Target, an anaerobic benzoate catabolism transcriptional regulator from Coriobacteriia: MDESRFRNTRIELGSTIKRLRVAQGLSQRKLALMIGMDYSYICNIENGRANASIDALLKIADGLGVRLRDLIP

Starting antibody Fv, numbered sequentially along each chain: VH: EVQLVQSGAEVKKPGSSVKVSCKASGGTFSSARISWVRQAPGQGLEWMGVIIVIVDLANYAQKFQGRVTITADESTSTAYMELSSLRSEDTAVYYCARPSPSYSRGALAYWGQGTLVTVSS VL: NFMLTQPHSVSESPGKTVTISCTRSSGSIDVGHLQWYQQRPGSAPTTVIYEDSKRPSGVPDRFSGSIDSSSNSASLTISGLKTEDEADYYCQSLDIDTGSLVFGGGTKLTVL

Folding the sequences together gives this model.
Amino acid sequence: MDESRFRNTRIELGSTIKRLRVAQGLSQRKLALMIGMDYSYICNIENGRANASIDALLKIADGLGVRLRDLIP
Amino acid sequence: EVQLVQSGAEVKKPGSSVKVSCKASGGTFSSARISWVRQAPGQGLEWMGVIIVIVDLANYAQKFQGRVTITADESTSTAYMELSSLRSEDTAVYYCARPSPSYSRGALAYWGQGTLVTVSS
Amino acid sequence: NFMLTQPHSVSESPGKTVTISCTRSSGSIDVGHLQWYQQRPGSAPTTVIYEDSKRPSGVPDRFSGSIDSSSNSASLTISGLKTEDEADYYCQSLDIDTGSLVFGGGTKLTVL
Repeated sequence: MDESRFRNTRIELGSTIKRLRVAQGLSQRKLALMIGMDYSYICNIENGRANASIDALLKIADGLGVRLRDLIP
Repeated sequence: EVQLVQSGAEVKKPGSSVKVSCKASGGTFSSARISWVRQAPGQGLEWMGVIIVIVDLANYAQKFQGRVTITADESTSTAYMELSSLRSEDTAVYYCARPSPSYSRGALAYWGQGTLVTVSS
Repeated sequence: NFMLTQPHSVSESPGKTVTISCTRSSGSIDVGHLQWYQQRPGSAPTTVIYEDSKRPSGVPDRFSGSIDSSSNSASLTISGLKTEDEADYYCQSLDIDTGSLVFGGGTKLTVL
């Protein structure tokens, strides 16, 4: 499977995470600290550069108080 | 087991401020989100705001923006809510509450006993 | 911003089943998880349902929660009603666009 085809989906996912994070007043570093995740990993997820694991997305959803499906385009 | 113990009842004059404390025990305070919720006599629950302790970030309901300050002191495991410019309609029971790891962060699993604040002239 | 609307009161006889509704005014009820709290007079609230339908440890299985997307509402159902169930009940959700918690207006359950 050509991973470039998934890039638009990763960008949409990242944009949703950013929107929800900003709505709660959280910087990327504060979100990372809050959920015990690497700062650069969150940055890469938000910018569509990472293939986020299901567990990473579950941590992000929990930290933002949303369901996993609320993050998925 | 998490327990939240609040400071005692207060009687205040209009225009003054009140600061209610919420001491946490039996859990990890640094990872806590501490919400403040009030309930006027005979009325429902009203969310005032939250402190995310580990990042020292407070968010407030728009209604209270500018009058409420929520803080935390990690050395004493205590959260505080200060409400200024008190009016008679601020008479209420004030609760602190927090989620647990077993619940979603929107769910308030542990509640303090409540602090009655009476604002009268 | 949205509101959660509950009936002011409901009543039913011991042993019967009651359902308390919670309707979201705008946006989807499916967003932000839905909680239910019980509050007895003079006491702090306690959680009876979290994440739409899950029960905390110690809450009897006669308490159940559900979501109905078509009516944009949630329901708390209490079967086998006991006099000890007489209390105020609040639904609550997270407004994901502001980070605020939103409570319903509350429902007084009377067990006759």

The site spanned two stretches of target helix and loop, Arg19 to Met34 and Asp62 to Asp70. The antibody's CDR-H2 laid aliphatic side chains against target Leu26, Lys30, Leu33 and Met34, while heavy Arg33 and Arg105 reached target Gly63 and Asp62. The light chain covered target Leu20, Gly65 and Val66 and paired aspartates with target Arg19, Arg67 and Arg69. None of these antibodies was made or assayed; all structures and outcomes were computed.

In trial 1, heavy isoleucine 52 to threonine with heavy arginine 105 to leucine was set against the starting parent sequence, and predicted binding was about the same. Heavy Thr52 still rested on target Met34. Heavy Leu105 gave up the salt bridge and backbone hydrogen bond to target Asp62, but kept packing against Asp62 and Gly63 and added Gly65, perhaps in compensation. Neither edit was kept.

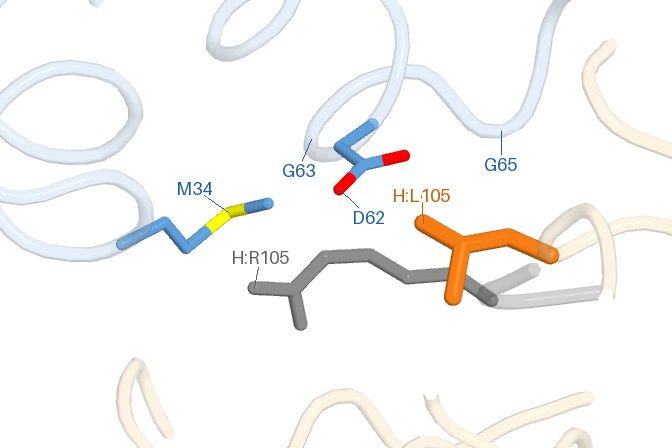
Heavy arginine 105 to leucine, old side chain gray and new orange, with target Met34, Asp62, Gly63 and Gly65 in blue. Throughout, dashed lines are the polar contacts of just the one model drawn; a bond that most other predictions lack is treated as absent in the text.

In trial 2, the light isoleucine 96 to leucine variant was predicted to engage the target about as strongly as the parent sequence did. Both isomers lay against target Leu20 and Val66. Leucine also reached target Asp70, while light Leu94 lost target Gly65, apparently an even exchange. Isoleucine stayed.

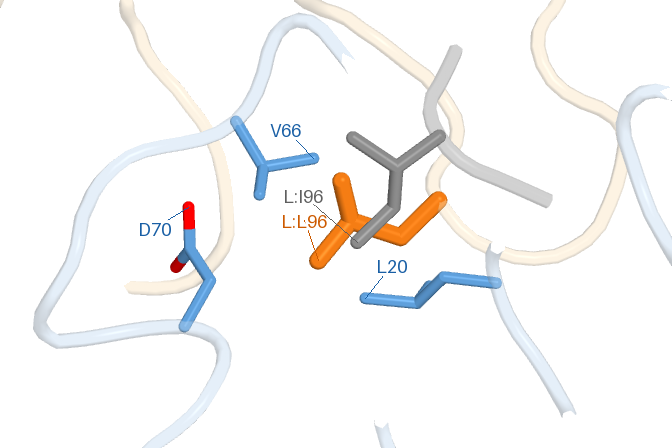
Light isoleucine 96 to leucine, with target Leu20, Val66 and Asp70.

Introduced in trial 3, heavy isoleucine 52 to proline greatly loosened predicted binding. Isoleucine had contacted target Met34, but the variant could not be placed reliably on the target. Proline restricts the backbone and lacks an amide hydrogen, so it may have distorted CDR-H2. It was dropped.

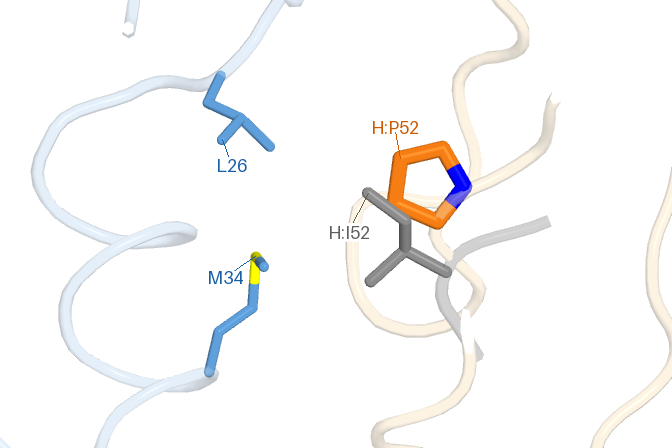
Heavy isoleucine 52 to proline, with target Leu26 and Met34.

With light valine 31 to threonine and light aspartate 52 to glutamate in trial 4, the modelled association seemed to improve greatly. Light residue 31 only grazed target Asp70 in either form, and light residue 52 kept its salt bridge to target Arg67. Light Ile96 gained target Asp70, and light Leu94 lost target Gly65. Glutamate's reach may have eased the bridge, or threonine may have suited a polar edge, but their contributions were not separated. Both entered the parent sequence.

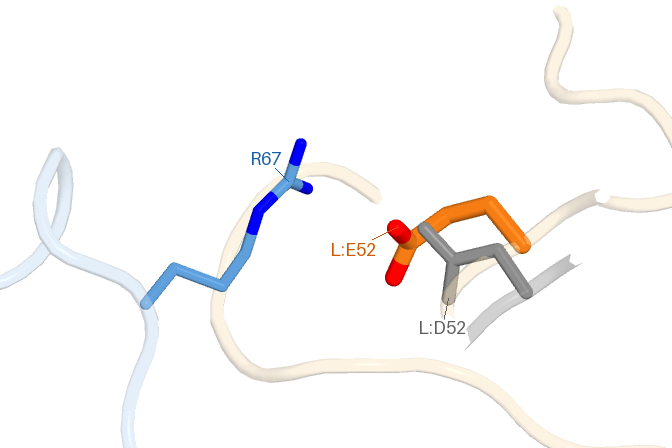
Light aspartate 52 to glutamate, with target Arg67.

Relative to this parent sequence, heavy arginine 33 to serine in trial 5 sharply weakened the predicted association. Arginine had hydrogen-bonded to target Gln24 and the backbone of target Gly63, linking both stretches of the site. Serine was probably too short to do so. The variant gave no dependable complex and was discarded.

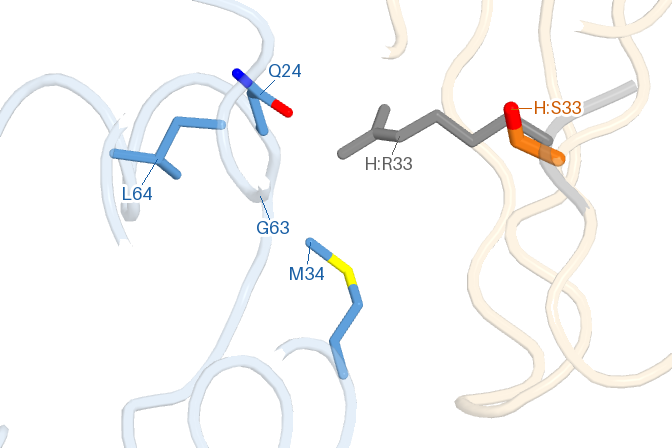
Heavy arginine 33 to serine, with target Gln24, Met34, Gly63 and Leu64.

Trial 6 set light glycine 32 to aspartate against the parent sequence, and computed binding was far inferior. The glycine backbone had hydrogen-bonded to target Asp70; with aspartate, the binding geometry was uncertain. The added carboxylate may have crowded this close approach and repelled Asp70. Glycine was retained.

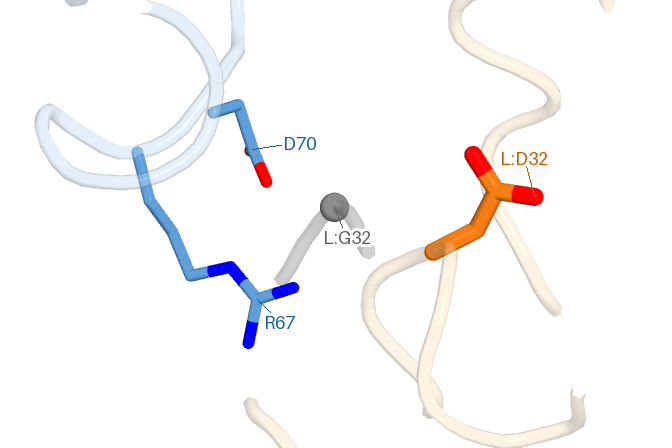
Light glycine 32 to aspartate, with target Arg67 and Asp70.

In trial 7, the light histidine 33 to tyrosine variant was predicted to engage the target more strongly than the parent sequence did. Histidine had leaned on target Arg67 alone. Tyrosine covered target Val66 as well, and the backbone of light Gly32 gained a hydrogen bond to target Arg67. The larger ring probably seated CDR-L1 more snugly on this target loop. The edit was carried forward.

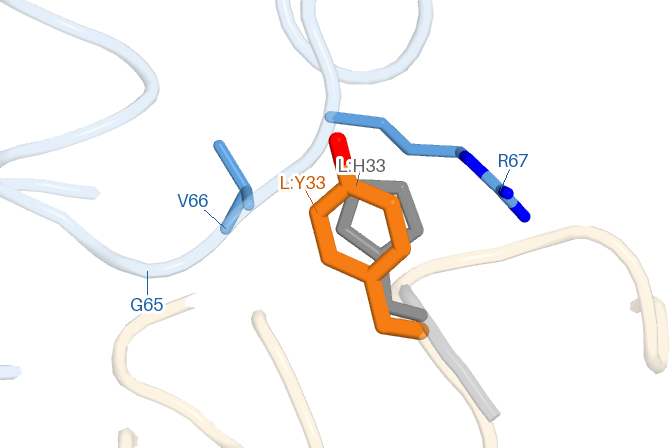
Light histidine 33 to tyrosine, with target Gly65, Val66 and Arg67.

Built into the parent sequence in trial 8, heavy isoleucine 54 to tryptophan and heavy arginine 105 to serine loosened predicted binding. Heavy Trp54 kept target Met34 but lost Leu33, and heavy Ser105 replaced arginine's bonds to target Asp62 with no lasting contact. Light Asp30 also lost its backbone hydrogen bond to target Arg67, and light Ile96 its contact with target Asp70. Either edit could have been responsible, and both were dropped.

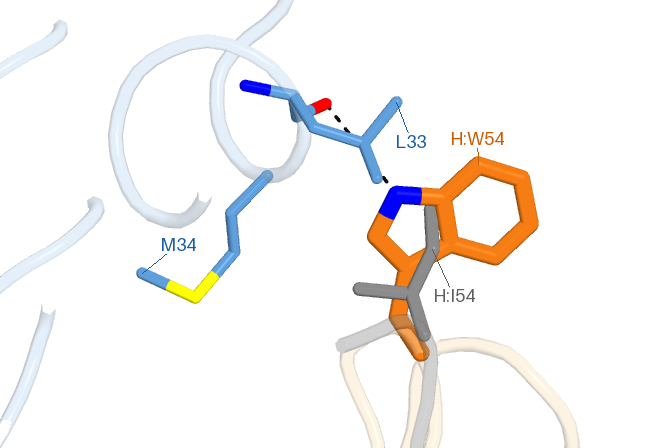
Heavy isoleucine 54 to tryptophan, with target Leu33 and Met34.

With heavy leucine 57 to valine in trial 9, the computed association seemed to improve. Valine kept target Gly25 and Leu26 and added Lys30. Heavy Ile52 now reached target Leu26, although heavy Asn59 drew away from target Gln24. The shorter side chain may have let CDR-H2 settle closer to the hydrophobic patch. Valine joined the parent sequence.

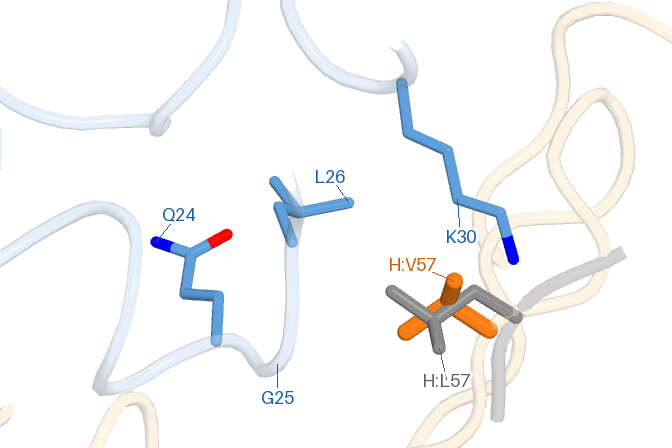
Heavy leucine 57 to valine, with target Gln24, Gly25, Leu26 and Lys30.

Relative to the parent sequence, heavy asparagine 59 to aspartate with light aspartate 30 to serine in trial 10 greatly weakened the predicted association. Heavy Asp59 pressed against target Gln24, which asparagine had only brushed. Light Ser30 kept the backbone hydrogen bond to target Arg67 but lost both the hydrogen bond and the salt bridge to target Arg69. Heavy Arg105 also lost its bond to the target Asp62 backbone. The missing charge pair was a plausible cause, though not isolated. Neither edit was kept.

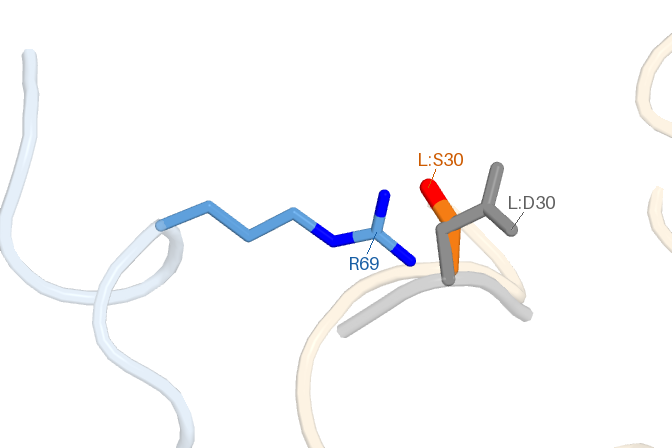
Light aspartate 30 to serine, with target Arg69.

Trial 11 compared heavy isoleucine 52 to valine plus light threonine 98 to aspartate with the parent sequence, and predicted binding was inferior. Heavy Val52 held target Met34 but no longer reached Leu26, while light residue 98 remained at the fringe of target Ala23. Heavy Asn59 gained packing and a hydrogen bond at target Gln24. The lost methyl group or the added charge may have outweighed that gain, and both edits were set aside.

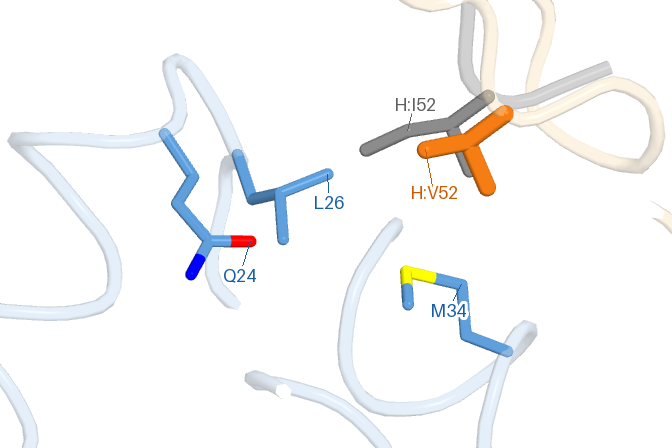
Heavy isoleucine 52 to valine, with target Gln24, Leu26 and Met34.

In trial 12, the variant with light tyrosine 33 to histidine and light glutamate 52 to aspartate was predicted to engage the target less strongly than the parent sequence did. Histidine lost target Val66, aspartate still bridged to target Arg67, and light Asp30 lost its backbone hydrogen bond to target Arg69. Heavy Asn59 gained target Gln24. The result agreed with trial 7 but left glutamate's own value unresolved. The parent sequence stood.

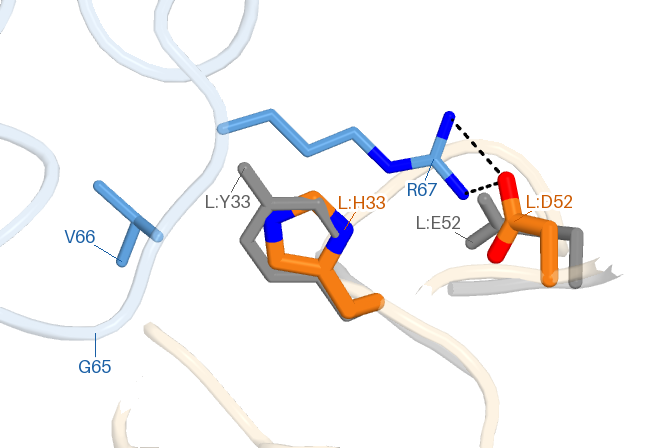
Light tyrosine 33 to histidine and light glutamate 52 to aspartate, with target Gly65, Val66 and Arg67.

Placed in the parent sequence in trial 13, heavy valine 57 to tyrosine severely loosened modelled binding. Tyrosine lay on target Gln24 and Gly25 and hydrogen-bonded to the Gln24 backbone, but abandoned Leu26 and Lys30. Heavy Arg33 lost its bond to target Gln24, and heavy Ile52 lost target Leu26. The ring seemed too bulky, disrupting more than its new bond repaid. Valine stayed.

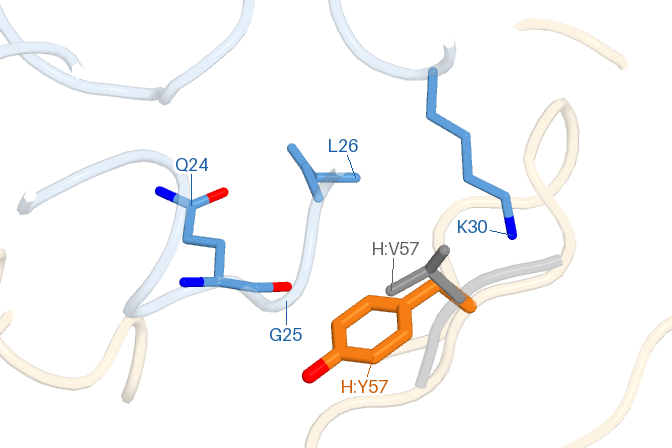
Heavy valine 57 to tyrosine, with target Gln24, Gly25, Leu26 and Lys30.

With heavy isoleucine 52 to serine in trial 14, the predicted association seemed to deteriorate sharply. Isoleucine had nestled against target Leu26 and Met34, whereas serine scarcely reached Met34. Heavy Arg33 and Arg105 lost their hydrogen bonds to the target backbone at Gly63 and Asp62, suggesting that packing here also steadied nearby polar contacts. Serine was rejected.

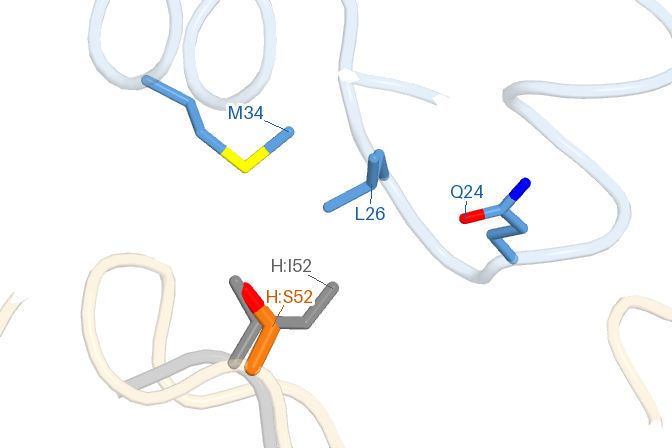
Heavy isoleucine 52 to serine, with target Gln24, Leu26 and Met34.

Relative to the parent sequence, light tyrosine 33 to arginine in trial 15 greatly weakened the computed association. The new side chain still lay against target Arg67 but lost Val66 and brought two positive charges together. Repulsion probably compounded the lost packing. Tyrosine was retained.

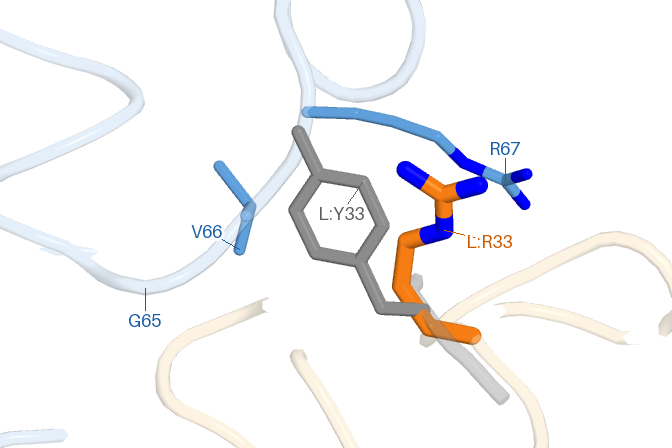
Light tyrosine 33 to arginine, with target Gly65, Val66 and Arg67.

Trial 16 set light isoleucine 96 to serine against the parent sequence, and predicted binding was far inferior. Isoleucine had covered target Leu20 and Val66; serine only skimmed these and Ala23. Heavy Ile52 lost target Leu26, while heavy Asn59 gained target Gln24. Since leucine had been tolerated in trial 2, the position appeared to need hydrophobic bulk more than one exact shape. The edit was dropped.

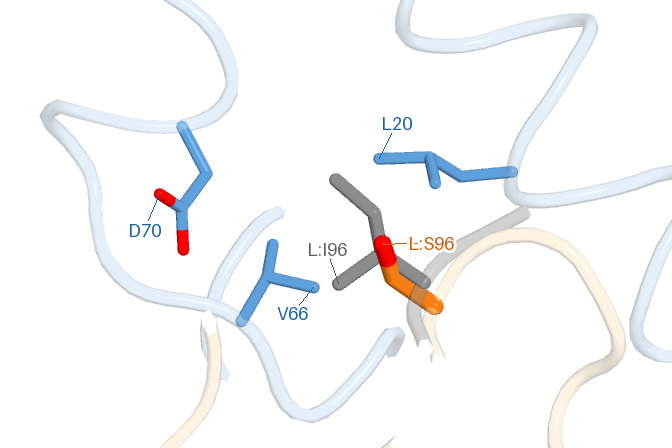
Light isoleucine 96 to serine, with target Leu20, Val66 and Asp70.

The best design of the series came from trial 9. It carried light valine 31 to threonine, light histidine 33 to tyrosine, light aspartate 52 to glutamate and heavy leucine 57 to valine. Its interface was modelled with confidence, and its predicted binding was far better than that of the start.

Final sequence: VH: EVQLVQSGAEVKKPGSSVKVSCKASGGTFSSARISWVRQAPGQGLEWMGVIIVIVDVANYAQKFQGRVTITADESTSTAYMELSSLRSEDTAVYYCARPSPSYSRGALAYWGQGTLVTVSS VL: NFMLTQPHSVSESPGKTVTISCTRSSGSIDTGYLQWYQQRPGSAPTTVIYEESKRPSGVPDRFSGSIDSSSNSASLTISGLKTEDEADYYCQSLDIDTGSLVFGGGTKLTVL

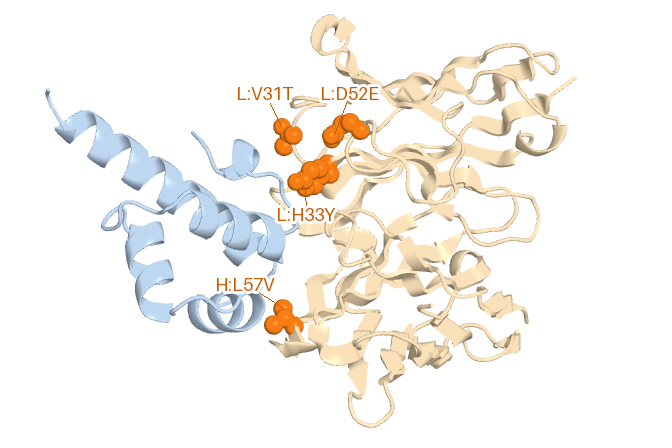
The whole final complex, target pale blue and antibody pale orange, with side chains that differ from the start as orange spheres.

On the heavy chain, the predictions favored branched aliphatic side chains over the target patch from Leu26 to Met34: isoleucine at 52 and a compact valine at 57, alongside Ile54 and Val55. They also favored the long reach of heavy Arg33 to target Gln24 and Gly63. Heavy Arg105 paired with target Asp62, although leucine was tolerated there in one double edit.

On the light chain, they favored tyrosine at 33 over target Val66 and Arg67, isoleucine or leucine at 96 against target Leu20 and Val66, and glycine at 32 beside target Asp70. Acidic light Asp30, Glu52 and Asp97 met target Arg69, Arg67 and Arg19, respectively, though none was varied alone. The predictions argued most clearly against serine at heavy 33, heavy 52 or light 96, proline at heavy 52, a bulky ring at heavy 57, and like charges facing target Arg67 or Asp70.